# Mutating a nanobody against UPF0235 protein JSS10_06380

The target was UPF0235 protein JSS10_06380, from the PVC group: MILTVKVVPRARKNEIAGYENGILKVRLKAVPEKGQANEELIDFLAEELELPKSSLTLVRGRTGRLKHVKIEGLDETQFLKRYV

The starting nanobody, numbered sequentially along its chain, was: QVQLQESGGGLVQAGGSLRLSCAASERIFRNYNLGWFRQGPGKEREFAAAINRRDGSTYYADSVKGRFTISRDNDKNTVYLQMNSLKPDDTAVYYCAAARLFIISRVGSPEPYRYWGQGTQVTVSS

Predicted starting complex, target first:
Amino acid sequence: MILTVKVVPRARKNEIAGYENGILKVRLKAVPEKGQANEELIDFLAEELELPKSSLTLVRGRTGRLKHVKIEGLDETQFLKRYV
Amino acid sequence: QVQLQESGGGLVQAGGSLRLSCAASERIFRNYNLGWFRQGPGKEREFAAAINRRDGSTYYADSVKGRFTISRDNDKNTVYLQMNSLKPDDTAVYYCAAARLFIISRVGSPEPYRYWGQGTQVTVSS
Repeated sequence: MILTVKVVPRARKNEIAGYENGILKVRLKAVPEKGQANEELIDFLAEELELPKSSLTLVRGRTGRLKHVKIEGLDETQFLKRYV
Repeated sequence: QVQLQESGGGLVQAGGSLRLSCAASERIFRNYNLGWFRQGPGKEREFAAAINRRDGSTYYADSVKGRFTISRDNDKNTVYLQMNSLKPDDTAVYYCAAARLFIISRVGSPEPYRYWGQGTQVTVSS
């Protein structure tokens, strides 16, 4: 599946703020430095979802706050049932 | 098999205190975020408190803020709800519940909580 994530940078801690209209709102401590915020997002999601880091790929939104993360081996129905 | 087991309910006078316990299986305690909901007579189930399993952040319903405290004991795979200054309106069945993700905007909504205990009765007399 493709998970749409809205990133709020410069947060006090990494946390999931909400899930609405298919968009996961994530607060990250990272400032927007080249690649670091994107790596922090993937690390945080892998830990929170308890999925292999290799199953998560940033496929769109490398420079923006709206990011598309591909999750291997999971569909949207499974995601909603398992996590939401 | 029982995933969440509440205990510590009972009868208490108004102004009194009570501590509820929720013993979780090791898998649930490690992997899920735990919280407390309650259902009073003729009322809908309502959120009371929750705790983030990673950073220990706590969240409370406005009706219990300052009176109730949620905490974790990692050695016993147990979450507690310390209830002080109890009122007759606190009379309810208290449920322990577990959610996979700690979604702040939905912490008080029952839908993300996939596991529920059987509940423990708390009765606060005048």

Every structure and binding effect here was computed, not measured.

## S105A

The S105A variant was predicted to bind no differently from the starting design, which remained the running best. In CDR3, S105 paired its backbone with that of target A17 and made a further hydrogen bond to the same backbone. Alanine kept only the pairing, so the serine hydroxyl seemed dispensable.

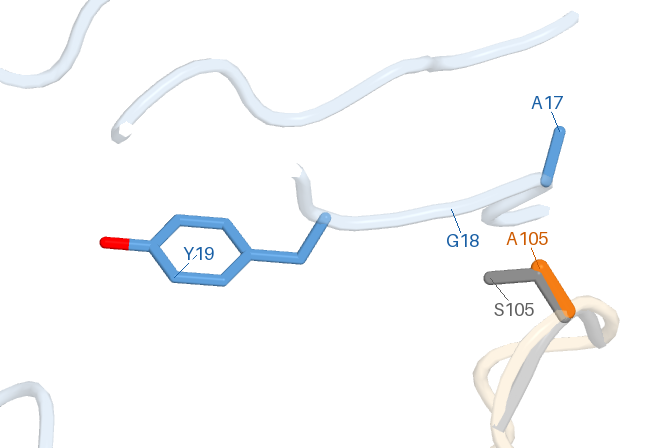
S105A beside target A17, G18 and Y19, with the old side chain gray, the new one orange and target residues blue. Throughout, dashed lines are the polar contacts of just the one model drawn; the description keeps to bonds found in a majority of the models.

## N52H and I104V

Together, N52H and I104V improved predicted affinity and were carried forward. In CDR2, N52 had no lasting target contact, whereas histidine hydrogen-bonded to target E48. In CDR3, valine preserved the isoleucine's packing against target E15 and A17 and its backbone pairing with I16. The histidine's bond offered the more visible explanation, but neither mutation was tried alone.

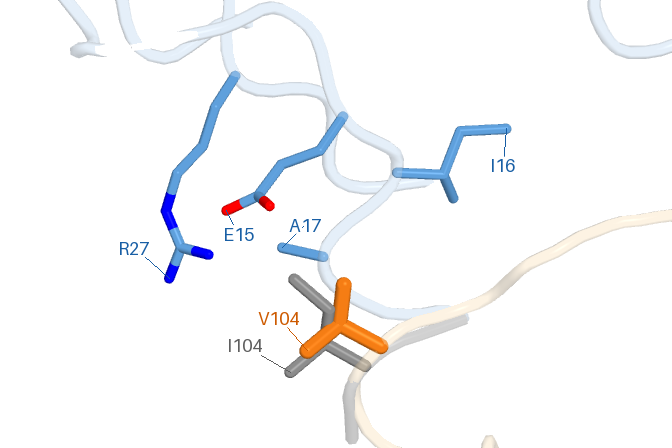
I104V beside target E15, I16, A17 and R27.

## F102L

F102L gave a likely better binder in the model and became part of the running best. This CDR3 phenylalanine had only grazed target I16 and E48, and leucine merely brushed I16. The contacts did not explain the gain.

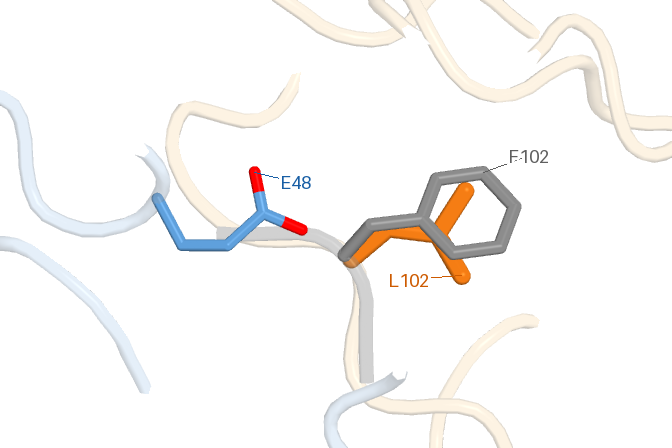
F102L near target E48.

## R100Y and L101V

The candidate with R100Y and L101V was predicted to bind far more weakly than the running best. Tyrosine replaced a CDR3 salt bridge to target E50 with a hydrogen bond. Valine still touched target E48, L49 and Y83, but being shorter than leucine, it may have filled that largely hydrophobic patch less well. Either mutation could have been responsible.

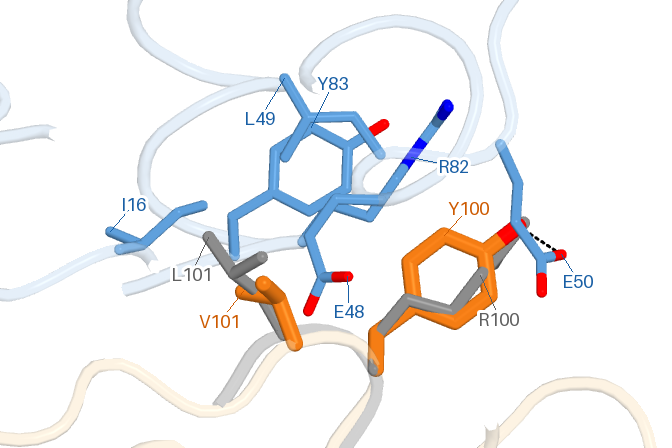
R100Y and L101V among target I16, E48, L49, E50, R82 and Y83.

## N31R and H52S

Combining N31R with H52S weakened computed affinity. The CDR1 arginine added a salt bridge to target E50, but serine lost the histidine's bond to target E48, and binder R54 lost its salt bridge to target E47. The new charge pair apparently could not make up for the losses in CDR2.

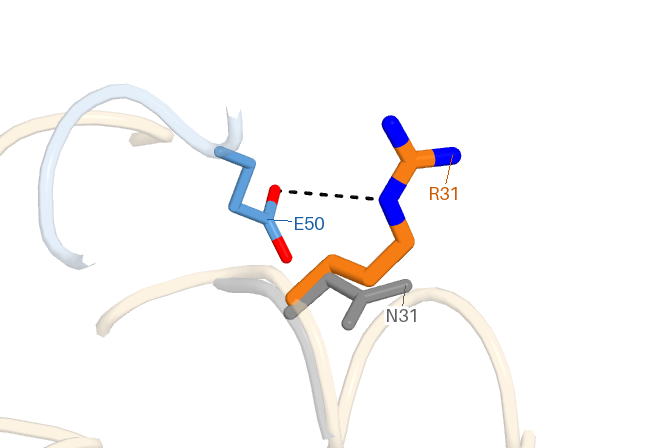
N31R beside target E50.

## H52M and Y59L

H52M with Y59L made for a much poorer predicted binder than the running best. Binder H52 had bonded to target E48, while Y59 lay at the fringe of target K13 and E15. Both replacements removed polar groups, but the variant could not be placed reliably on the target, leaving its contacts unknown.

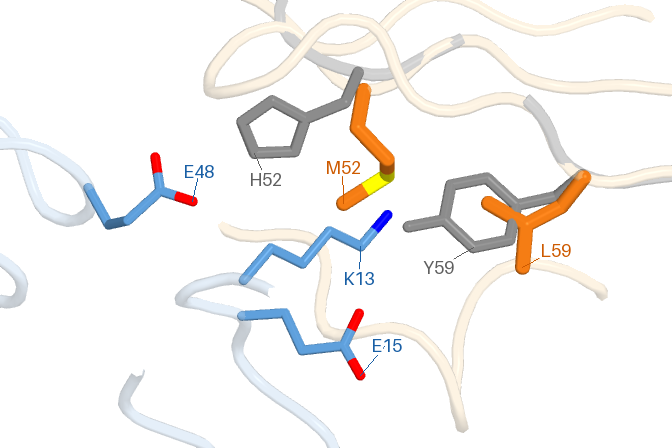
H52M and Y59L laid onto the earlier design's pose, near target K13, E15 and E48.

## V104T and P112A

The V104T and P112A variant was modelled as a weaker binder than the running best. Threonine kept the backbone pairing with target I16 but exchanged packing against A17 for a hydrogen bond to its backbone. Alanine gave up the proline's contact with target V84. Elsewhere, target E50 lost its packing with binder N31 and its salt bridge with binder R100, so no single cause stood out.

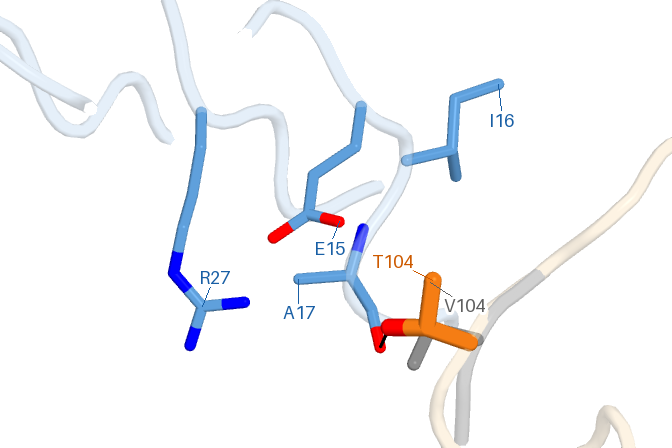
V104T beside target E15, I16, A17 and R27.

## A99V

A99V left predicted affinity about where it was and was not kept. Neither side chain at this CDR3 position engaged the target consistently, which fit the neutral result.

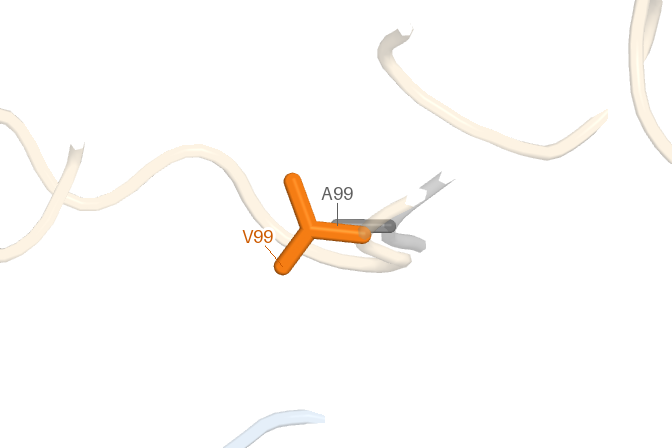
A99V, with no target residue close enough to draw.

## N31L and P112A

N31L with P112A was expected to bind better and became the running best. Leucine lay against target E50 as asparagine had, perhaps suiting the glutamate's aliphatic stem better. The binder again lost the proline's contact with target V84 and the salt bridge from its R100 to target E50, so neither appeared essential. Because P112A featured in both a loss and a gain, suspicion for the earlier loss shifted toward the polar threonine at binder position 104.

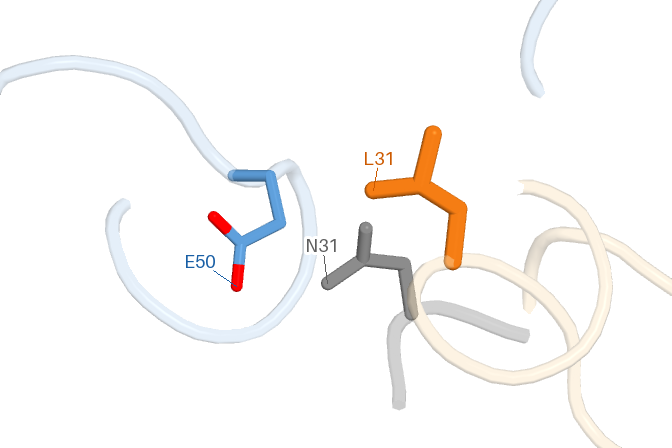
N31L beside target E50.

## S57T and I103V

The candidate carrying S57T and I103V was a weaker predicted binder than the running best. Threonine kept the hydrogen bond to target K13 and added packing, but binder Y59 lost its own bond to that lysine. Valine still met target I16 and G18, though with less hydrophobic surface to offer. The cost could have arisen at either site.

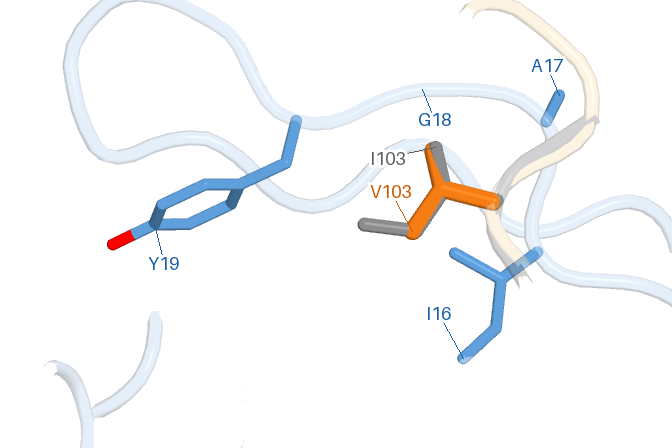
I103V against target I16, A17, G18 and Y19.

## R53N and Y59E

R53N and Y59E together sharply weakened predicted affinity. Binder R53 had hydrogen-bonded to the backbone of target E47 and E48 and formed a salt bridge with E50, while binder Y59 had bonded to target K13. No dependable binding mode emerged, although removing a positive charge and adding a negative one plausibly suited this acidic stretch badly.

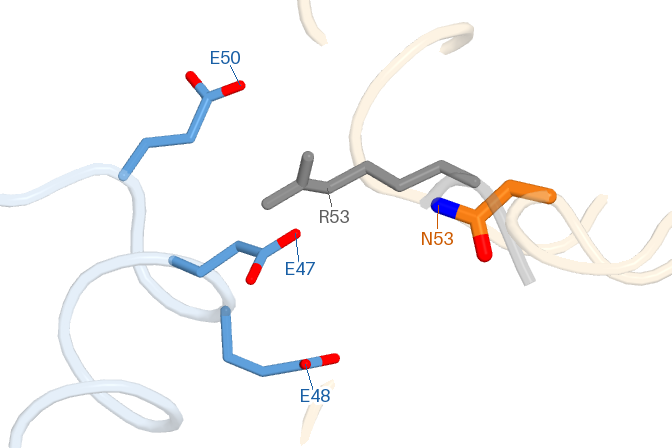
R53N near target E47, E48 and E50.

## R53H and L101F

With R53H and L101F, the nanobody was computed to be a far poorer binder than the running best. Histidine held none of the arginine's contacts with target E47, E48 and E50. Phenylalanine kept the leucine's partners and also reached target L24 and F79. That wider contact either failed to offset the missing arginine or itself reflected crowding.

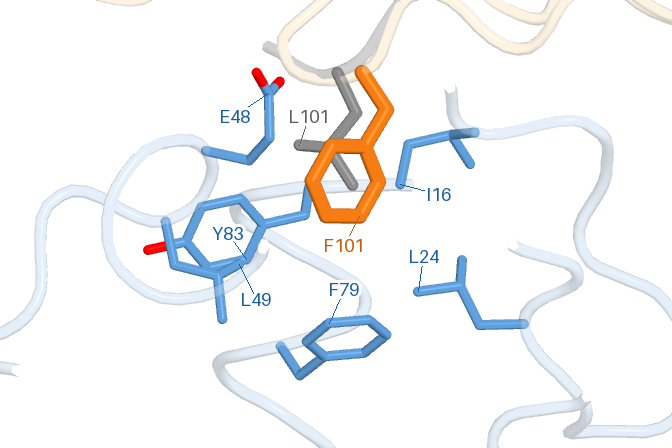
L101F among target I16, L24, E48, L49, F79 and Y83.

## L31F and R114Y

The L31F and R114Y variant was predicted to bind less strongly than the running best. Phenylalanine rested on target E50 much as leucine had. In CDR3, tyrosine lost the arginine's hydrogen bond to the backbone of target K81 and scarcely reached that residue. This was the clearer structural loss, though its effect was not isolated.

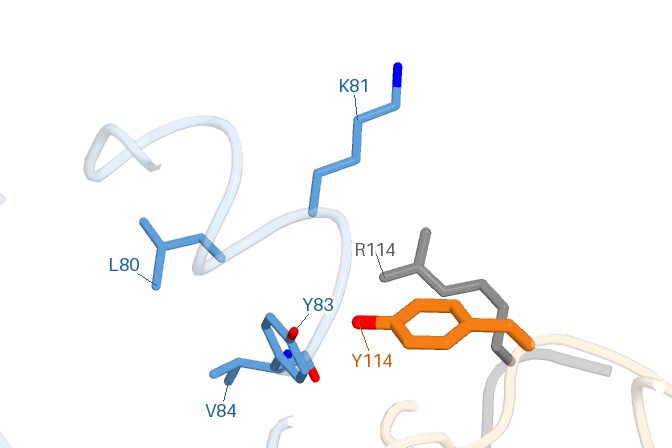
R114Y near target L80, K81, Y83 and V84.

## S57D and Y59A

Pairing S57D with Y59A lowered modelled affinity. Binder S57 and Y59 had both hydrogen-bonded to target K13. Aspartate now packed against the lysine and formed a salt bridge, while alanine lost contact. A surface salt bridge pays a price in shedding water, and this one may not have covered the loss of the tyrosine.

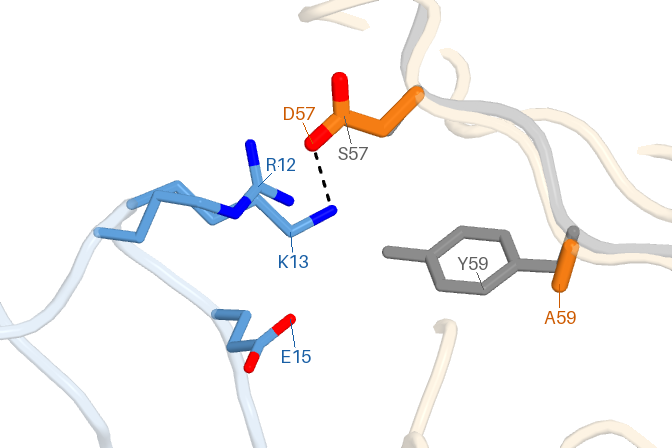
S57D and Y59A near target R12, K13 and E15.

## R54H and L101I

R54H with L101I yielded a much poorer predicted binder than the running best. Histidine still leaned on target E47 but lacked the arginine's salt bridge. Isoleucine retained target L49 and Y83 while losing I16 and E48. Since isoleucine and leucine are isomers, the altered packing suggested that branching mattered here, though the lost charge pair may also have been costly.

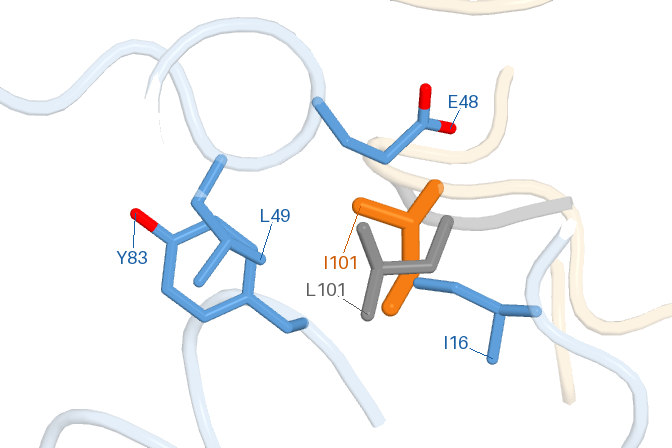
L101I among target I16, E48, L49 and Y83.

## H52N and R53N

The candidate with H52N and R53N was computed to bind far more weakly than the running best. Neither asparagine held on to the target, so the bonds from these positions to target E47, E48 and E50 disappeared. Binder R54 picked up contacts with target E47 and E48, apparently too little to compensate.

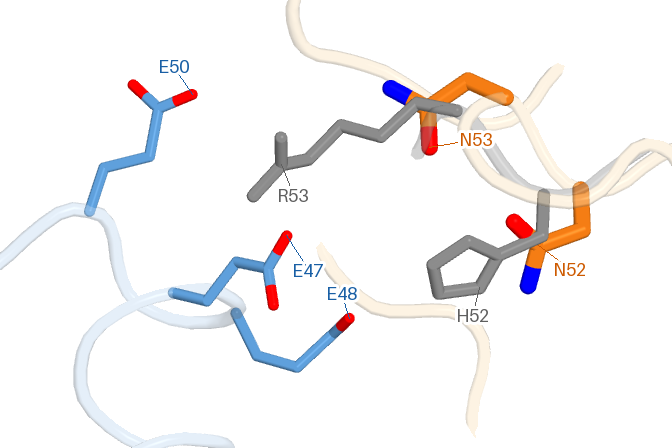
H52N and R53N near target E47, E48 and E50.

## L31R and H52T

L31R and H52T together reduced predicted affinity. Binder R31 and R100 both gained salt bridges to target E50, but binder R53 lost its own, as though the arginines were competing for the carboxylate. Threonine also dropped the hydrogen bond to target E48, as serine had earlier.

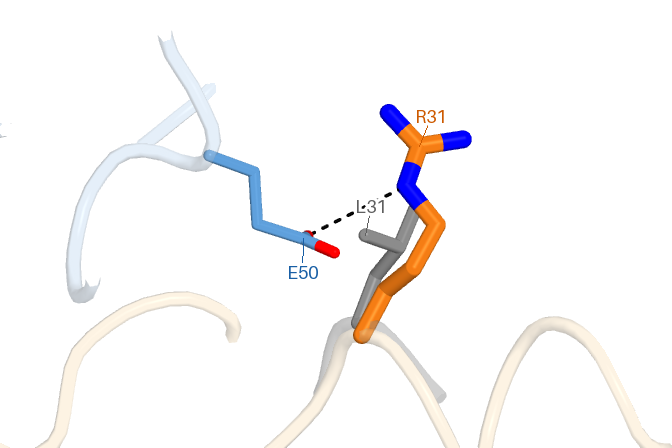
L31R beside target E50.

## I103F

I103F was expected to make a far poorer binder than the running best. The ring kept the isoleucine's contacts with target I16 and G18 and extended to Y19 and V84. Meanwhile, binder R106 lost both its packing against target Y19 and its hydrogen bond to that backbone, suggesting that the bulkier side chain had displaced a useful neighbor.

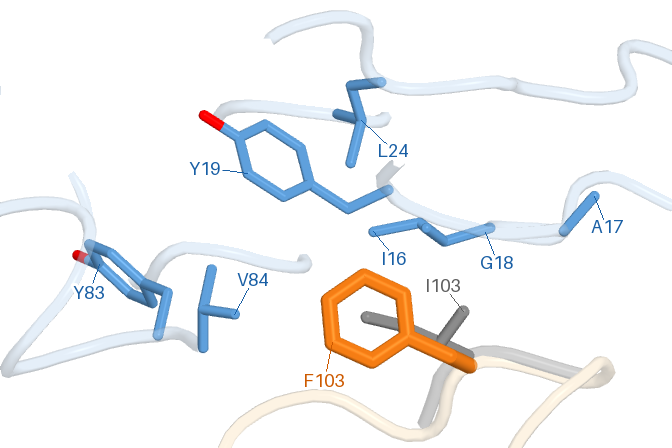
I103F among target I16, G18, Y19 and V84.

## I103Y

The I103Y variant was predicted to be a much weaker binder than the running best. Tyrosine also spread from target I16 and G18 onto Y19, and binder R106 lost the same contacts. With both aromatics tried alone, excess bulk at binder position 103 was the simplest reading.

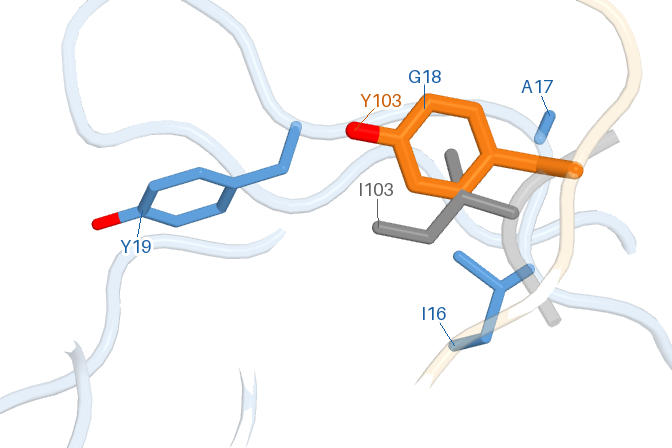
I103Y against target I16, A17, G18 and Y19.

## The design with N31L, N52H, F102L, I104V and P112A

The best design overall carried these five mutations, had a confidently modelled interface and was predicted to bind far better than the start. Its sequence was: QVQLQESGGGLVQAGGSLRLSCAASERIFRLYNLGWFRQGPGKEREFAAAIHRRDGSTYYADSVKGRFTISRDNDKNTVYLQMNSLKPDDTAVYYCAAARLLIVSRVGSPEAYRYWGQGTQVTVSS

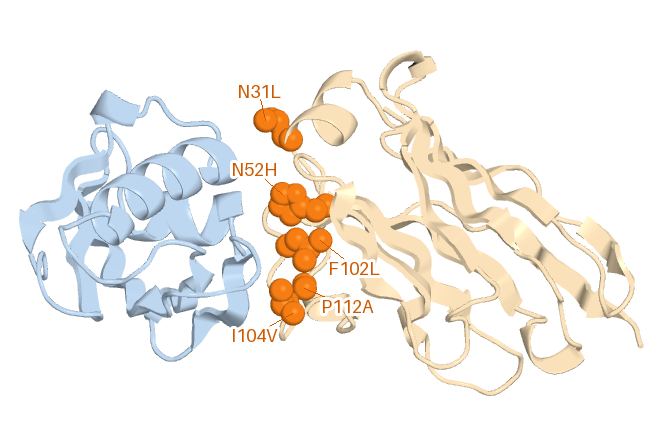
The final complex, with the target pale blue, the binder pale orange and side chains that differ from the start as orange spheres.

At the target's acidic E47, E48 and E50, the predictions favored hydrogen-bond donors and positive charge from CDR2, namely H52, R53 and R54. Every candidate that replaced one of these fared worse, although always alongside another mutation. Nearby, leucine at binder position 31 served against target E50.

In CDR3, they favored aliphatic side chains of the right size: L101 against target I16, E48, L49 and Y83, I103 over target I16 and G18, and V104 along the target strand, where binder residues 104 and 105 paired through their backbones. Leucine was preferred to phenylalanine at binder position 102. Around this core, the favored design kept hydrogen bonds from S57 and Y59 to target K13, and from R106 and R114 to the backbone of target Y19 and K81.

The clearest thing to avoid was an aromatic ring at binder position 103. The paired mutations also argued against reshaping binder L101, making position 104 polar, or buying a new salt bridge at the expense of an established hydrogen bond.